Binder design against a Methylophaga helix-turn-helix domain protein

The target was a helix-turn-helix domain protein from Methylophaga.

Target sequence: MQKKAKNRAEIIEQLKERMNSFKLTVTHDPLVPEWLAADMLRLKSDVFVEIVLLDDCPLKPIYKSGGRFYRLDDIAEFYETYE

Starting minibinder sequence: LRRLLRRLRDLLTRFMAPRGLQVRILQAVAPDAELPNAFYFFAASRIGDDPDDAVGYIAIILDPSGRVEGFLIDENDEQHDFSPEQVAEIARIL

In silico complex, binder last:
Amino acid sequence: MQKKAKNRAEIIEQLKERMNSFKLTVTHDPLVPEWLAADMLRLKSDVFVEIVLLDDCPLKPIYKSGGRFYRLDDIAEFYETYE
Amino acid sequence: LRRLLRRLRDLLTRFMAPRGLQVRILQAVAPDAELPNAFYFFAASRIGDDPDDAVGYIAIILDPSGRVEGFLIDENDEQHDFSPEQVAEIARIL
């Protein structure tokens, strides 16, 4: 992911392109599985989990059958503010 | 579902061995009204390395008609489709 200043819409479109590589873009408000959320942020999965489970992390998981999921919008906001 | 995923992992490990890669199960996604395909996802990592250090991802996609697609996304974000023969082997498991 580029770290230059991008507006939220540009970030969301880049993230949708990554989901499209796995043919997962089907909803208005897609949920992203944890492995893909980590991949989108260019983090190893164990590093991503360590960050997200900190009490002060603004990116909050949604617990579903099959594990933790993240809203695409929340990933985009986290990426926008993560420096 | 666990037996299916294990059979797919073992088959994909054979497909990936010439690349020096080992395969780990990530997720299965059941079809629903919005996404009628089934998805089976796996991570690929270098043999001998930590399996969590993925260098690629594998997707197997089954559509409602029974058609199967399969590919690897490597560390350079390049897509490598499985051969028709490999897809036929996957389809026999599904």

Every binding outcome here is a prediction drawn from a modeled structure; neither was measured.

The first candidate carried the binder mutations Gln27Leu + Phe41Met + Asp53Gln, and the predicted verdict was a severely impaired binder. It had no reliable pose. Gln27 had touched target Pro33 and hydrogen-bonded to target Trp35, Phe41 had rested against target Phe22, Leu24 and Trp35, and Asp53 had paired with target Lys44. A hydrogen bond, an aromatic ring and a charge were removed together, so none could be blamed alone. The starting design remained the template.

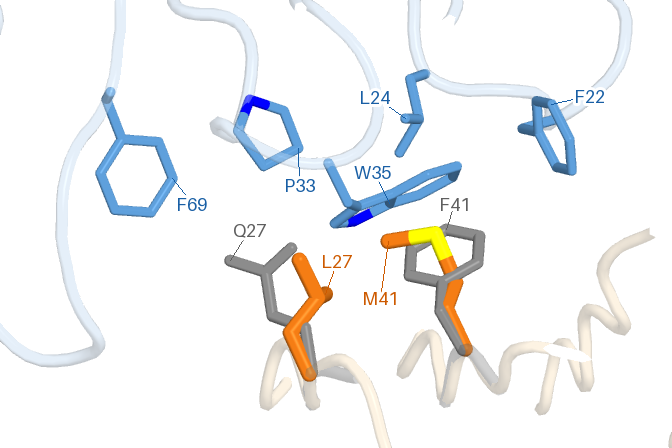
Phe41Met and Gln27Leu are overlaid on the template pose, with old side chains gray, new ones orange, and target Phe22, Leu24, Pro33, Trp35 and Phe69 blue. Each close-up shows one of several predicted models, with close polar atoms joined by dashes; the discussion ignores those that don't recur across predictions.

The predicted outcome of Phe71Val + Ile73Glu was a gain in binding. Both positions, on the binder's fourth strand, still touched target Phe22, and Glu73 formed a salt bridge with target Arg18, replacing the one from binder Asp77. Glutamate may have suited this spot because its methylene groups can lie against a ring while its tip reaches an arginine. Binder Leu35, Asp52 and Ala59 also gained contacts. This candidate became the template.

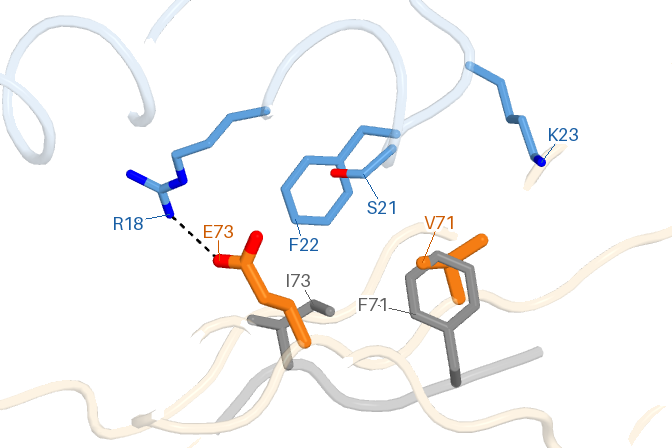
Ile73Glu and Phe71Val are shown with target Arg18, Ser21, Phe22 and Lys23.

Glu34Asp + Tyr57Met left computed affinity greatly diminished versus the template. The binder could not be placed with confidence. Its loop residue Glu34 had only grazed the target, whereas Tyr57, on the third strand, had contacted target Phe22, Trp35 and Asp39, hydrogen-bonding to the last. Losing the tyrosine's ring and hydroxyl was the likelier cause.

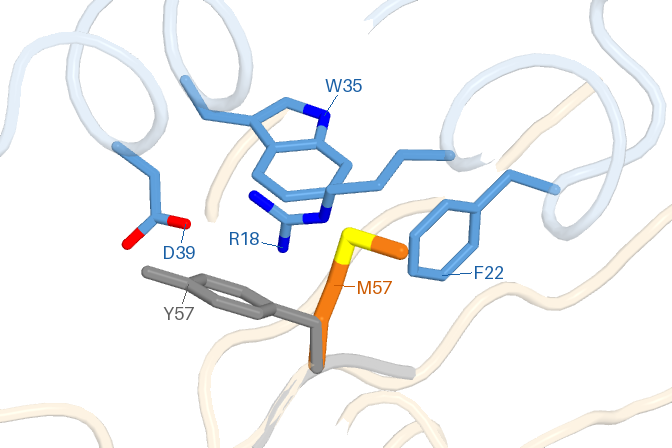
Tyr57Met is overlaid on the template pose beside target Arg18, Phe22, Trp35 and Asp39.

With Glu75Met + Asp77Glu, predicted binding weakened sharply, and no convincing complex emerged. Neither Glu75, in a loop, nor Asp77, on the fifth strand, had a steady target contact in this template, so the contacts did not explain the loss.

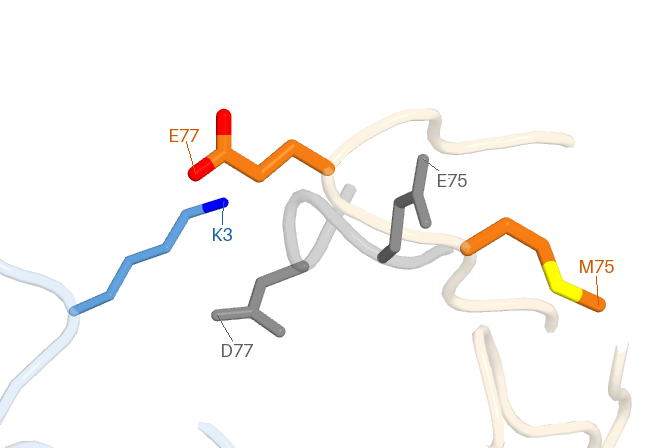
Asp77Glu and Glu75Met are overlaid on the template pose with target Lys3.

Against the target, the Glu73Asp candidate was predicted to perform far worse than the template. Glu73 had reached both Arg18 and Phe22 of the target, while the new candidate found no dependable pose. Aspartate keeps the charge but has one methylene fewer, perhaps leaving it too short for the arginine and too polar for the ring.

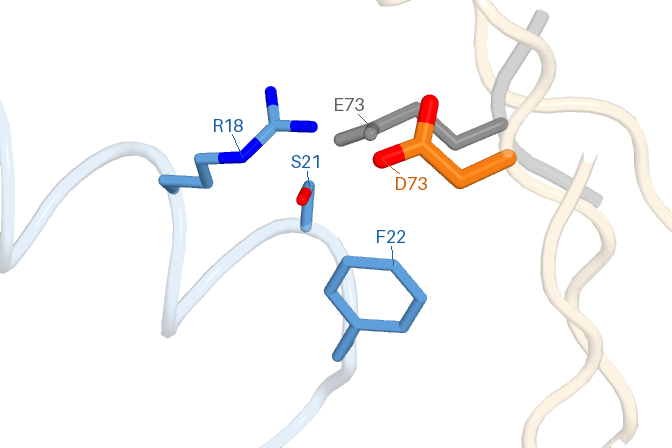
Glu73Asp is shown with target Arg18, Ser21 and Phe22.

For Leu26Ile + Glu34Arg + Glu73Ala, the computed verdict was a badly impaired binder, with uncertain placement. Isoleucine changed the branching of a first-strand side chain that had leaned on target Trp35, arginine reversed a loop charge, and alanine removed the salt bridge to target Arg18. Any of these could have contributed.

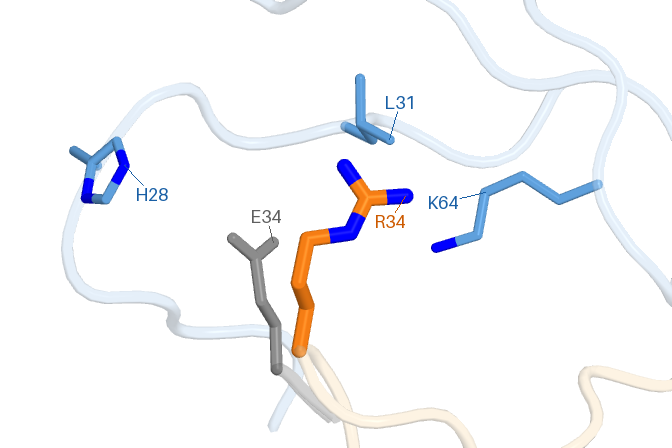
Glu34Arg is overlaid on the template pose near target His28, Leu31 and Lys64.

The modeled outcome of Glu69Asp was no real change in binding. Either acid at this fourth-strand position formed a salt bridge with target Lys23, whose flexible side chain probably accommodated the shorter partner. The mutation was not carried forward.

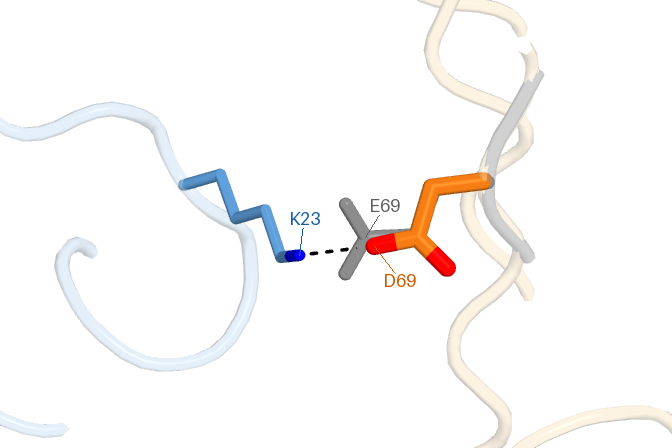
Glu69Asp is shown with target Lys23.

After Asp77Ser, predicted affinity stood far below that of the template, and the pose was unresolved. This single mutation showed that the position mattered, although Asp77 had no persistent target partner here to explain why. An effect on the binder's own structure or charge was possible.

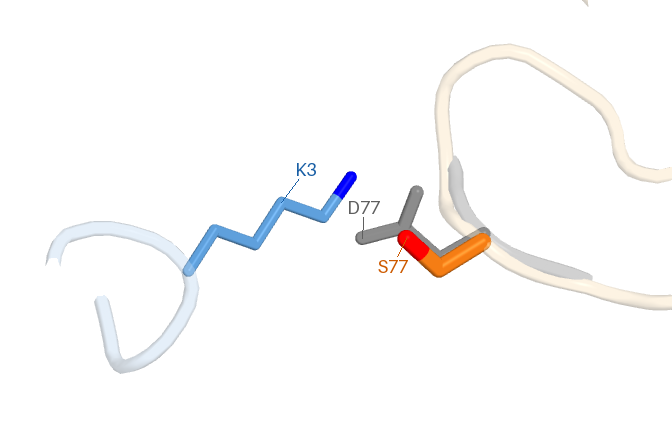
Asp77Ser is overlaid on the template pose with target Lys3.

With Glu34Arg + Glu73Gln + Asn76Met, modeled binding weakened greatly, leaving no trustworthy pose. Glutamine kept the length of Glu73 but lacked its charge for target Arg18. In the binder's loops, Glu34 had only brushed target Val26 and His28, and Asn76 had made no steady contact. The lost salt bridge and the reversed loop charge were both plausible causes.

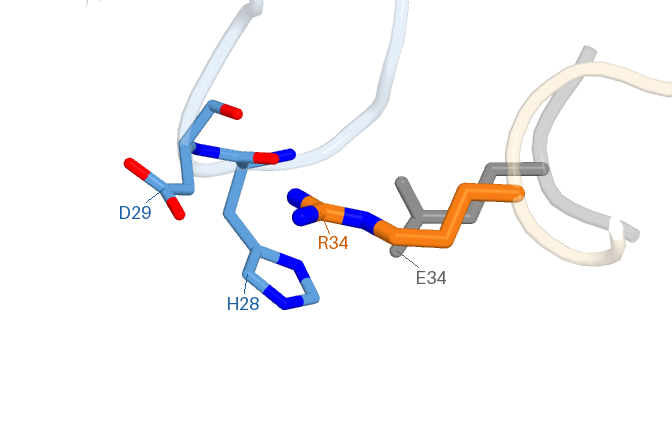
Glu34Arg is overlaid on the template pose near target His28 and Asp29.

The Leu26Ser + Asp52Phe candidate was expected to perform much worse against the target than the template. No clear binding arrangement was found. Small, polar serine probably could not replace leucine against target Trp35, and phenylalanine put a bulky, uncharged ring in the loop where Asp52 had touched target Lys44.

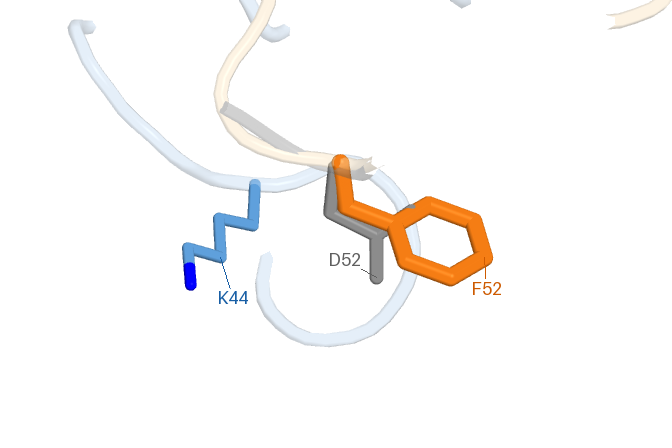
Asp52Phe is overlaid on the template pose beside target Lys44.

The predicted verdict on Leu26Pro + Asp50Asn was a heavily impaired binder, without a settled pose. Proline lacks a backbone amide hydrogen and may have distorted the strand facing target Trp35. Asparagine also neutralized a loop residue that had formed a salt bridge with target Lys44, and the two effects could not be separated.

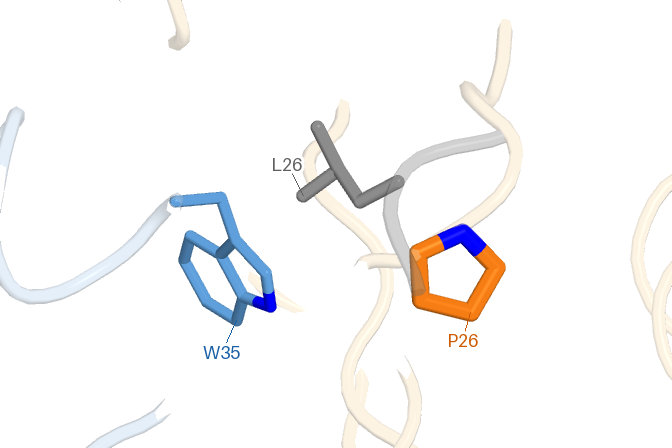
Leu26Pro is shown with target Trp35.

The computed outcome of Leu35Glu was a gain in binding. This loop leucine had lain against target Leu24 and Val26, whereas glutamate hydrogen-bonded to both the backbone and the side chain of target Thr25. Those directional bonds probably anchored the loop better than nonpolar contact had. Elsewhere, binder Val71 gained contact with target Lys23, and binder Asp52 lost contact with target Lys44. This candidate became the template.

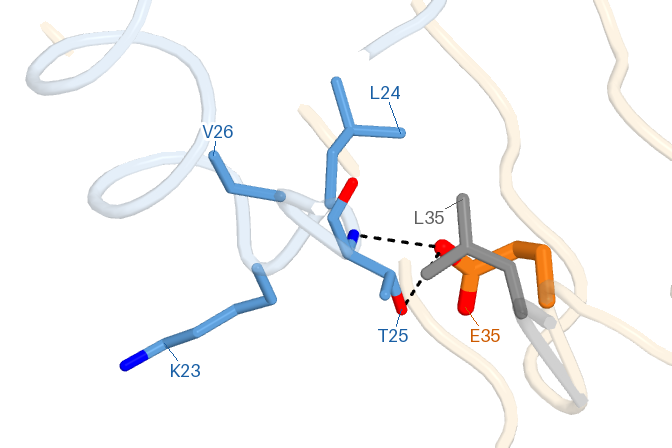
Leu35Glu is shown with target Lys23, Leu24, Thr25 and Val26.

Asp32Asn + Phe39Ala + Asp53Leu left predicted affinity sharply diminished versus the new template, with no credible placement. Asp32 and Asp53, both in loops, had formed salt bridges with target Lys64 and Lys44, respectively. Phe39, on the second strand, had covered target Lys23 and Leu24. Lost charge pairing, lost packing or both could have been responsible.

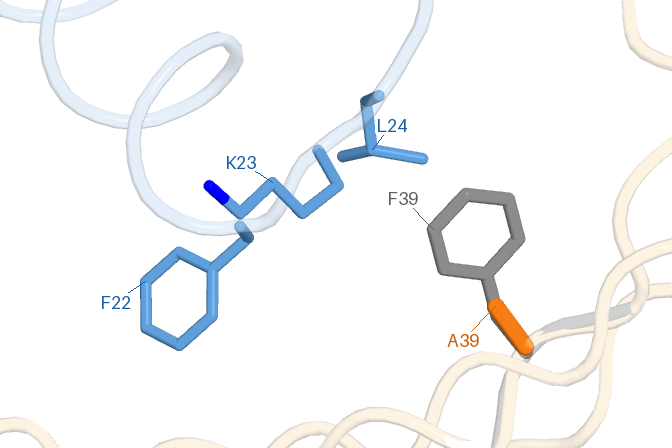
Phe39Ala is overlaid on the template pose beside target Phe22, Lys23 and Leu24.

With Glu73Ile + Glu85Ala, predicted binding held steady. Isoleucine kept the contact with target Phe22, while the salt bridge to target Arg18 passed back to binder Asp77, which may have compensated. Binder Ala59 and Val71 lost their target contacts, and position 85, in the binder's second helix, had no steady contact either way. The template was unchanged.

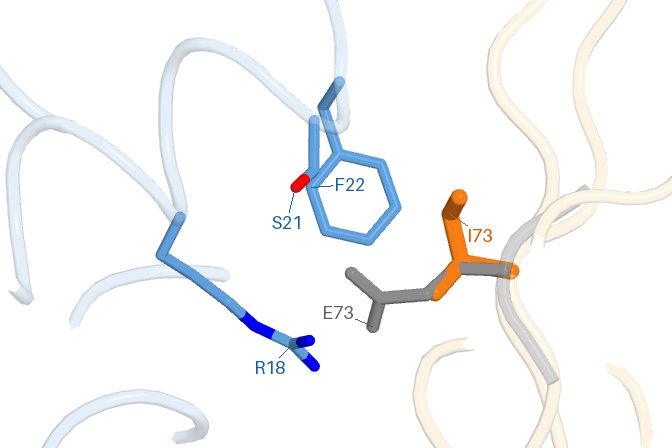
Glu73Ile is shown with target Arg18, Ser21 and Phe22.

Against the target, the Gln79Arg candidate was predicted to perform on par with the template. Gln79, on the fifth strand, had touched target Ser21 and hydrogen-bonded to its backbone. Arginine gave this up and brought a positive charge near target Lys23. The contacts did not explain why that was tolerated, and the mutation was not kept.

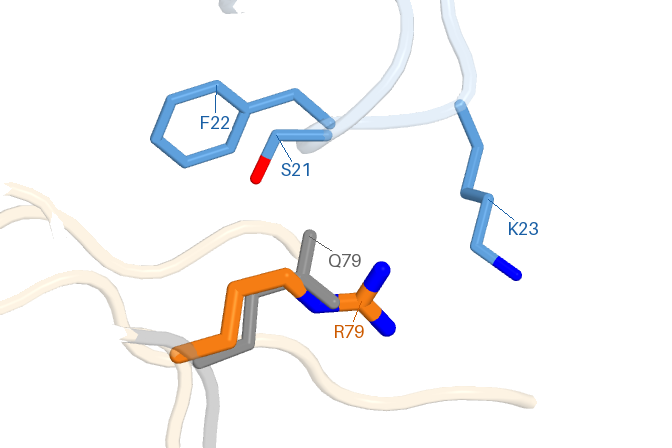
Gln79Arg is shown with target Ser21, Phe22 and Lys23.

For Val71Phe + Gln79Arg + Glu85Ala, the modeled verdict was an equivalent binder. Phe71 touched target Phe22 and Lys23 as valine had, Arg79 again sat near that lysine, and Ala85 had no lasting contact. Binder Glu73 gained a hydrogen bond to target Ser21 and binder Asp77 paired with target Arg18, while binder Ala59 left target Phe22. Gains and losses may have balanced, and the template stayed.

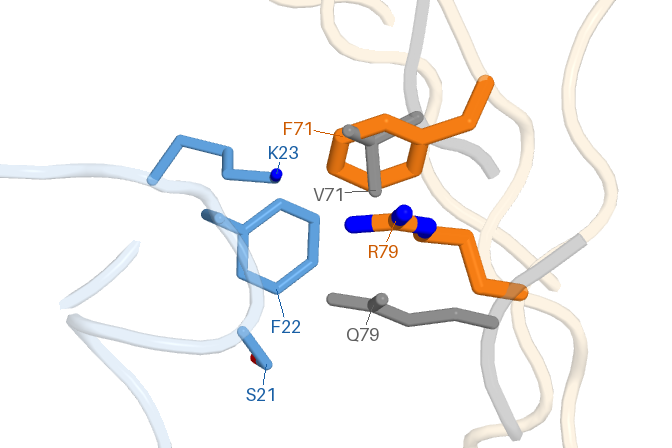
Val71Phe and Gln79Arg are shown with target Ser21, Phe22 and Lys23.

The predicted outcome of Val71Phe + Glu73Ile + Glu85Ala was a gain in binding. Phe71 lay against target Phe22 and Lys23, Ile73 touched target Phe22, and binder Asp77 took over target Arg18. Binder Gln27 gained a hydrogen bond to the backbone of target Trp35, while binder Asp50 lost its salt bridge to target Lys44. Only Val71Phe separated this candidate from the neutral Glu73Ile + Glu85Ala, suggesting that the larger ring fitted better in this setting. All three mutations were kept.

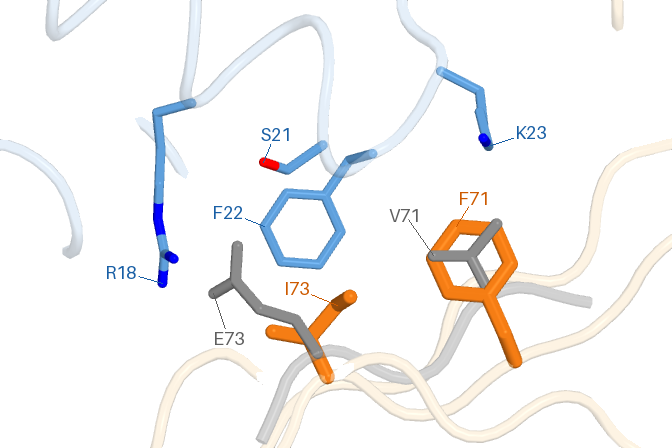
Val71Phe and Glu73Ile are shown with target Arg18, Ser21, Phe22 and Lys23.

That candidate was the best overall and was predicted to bind far better than the starting design. Because binder positions 71 and 73 had returned to their original residues, it differed from the start only by Leu35Glu + Glu85Ala. Of these, only Leu35Glu had been tried alone.

Final sequence: LRRLLRRLRDLLTRFMAPRGLQVRILQAVAPDAEEPNAFYFFAASRIGDDPDDAVGYIAIILDPSGRVEGFLIDENDEQHDFSPAQVAEIARIL

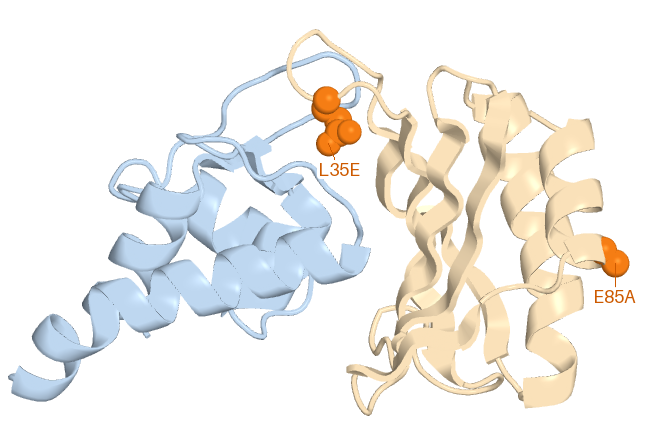
The final complex is shown with the target pale blue, the binder pale orange, and side chains that differ from the start as orange spheres.

Overall, the predictions favored a binder whose strands presented an aromatic and aliphatic face to target Phe22, Lys23, Leu24 and Trp35. Binder Phe39, Phe41, Tyr57 and Phe71 supplied the rings, supported by Leu26, Ile61 and Ile73, while binder Val29 met target Pro33 and Phe69. Around this face they favored polar partners: Gln27 for the target backbone, Glu35 for target Thr25, Asp32 for target Lys64, and an acid for target Arg18, either Asp77 or Glu73.

The predictions disfavored aspartate at binder position 73 and serine at 77, each on its own. They also went against every candidate that altered binder Leu26, Gln27, Glu34, Phe39, Phe41 or Tyr57, or removed the loop aspartates near target Lys44 and Lys64. Those mutations came only in combinations, so the case for preserving any one of these residues was less certain.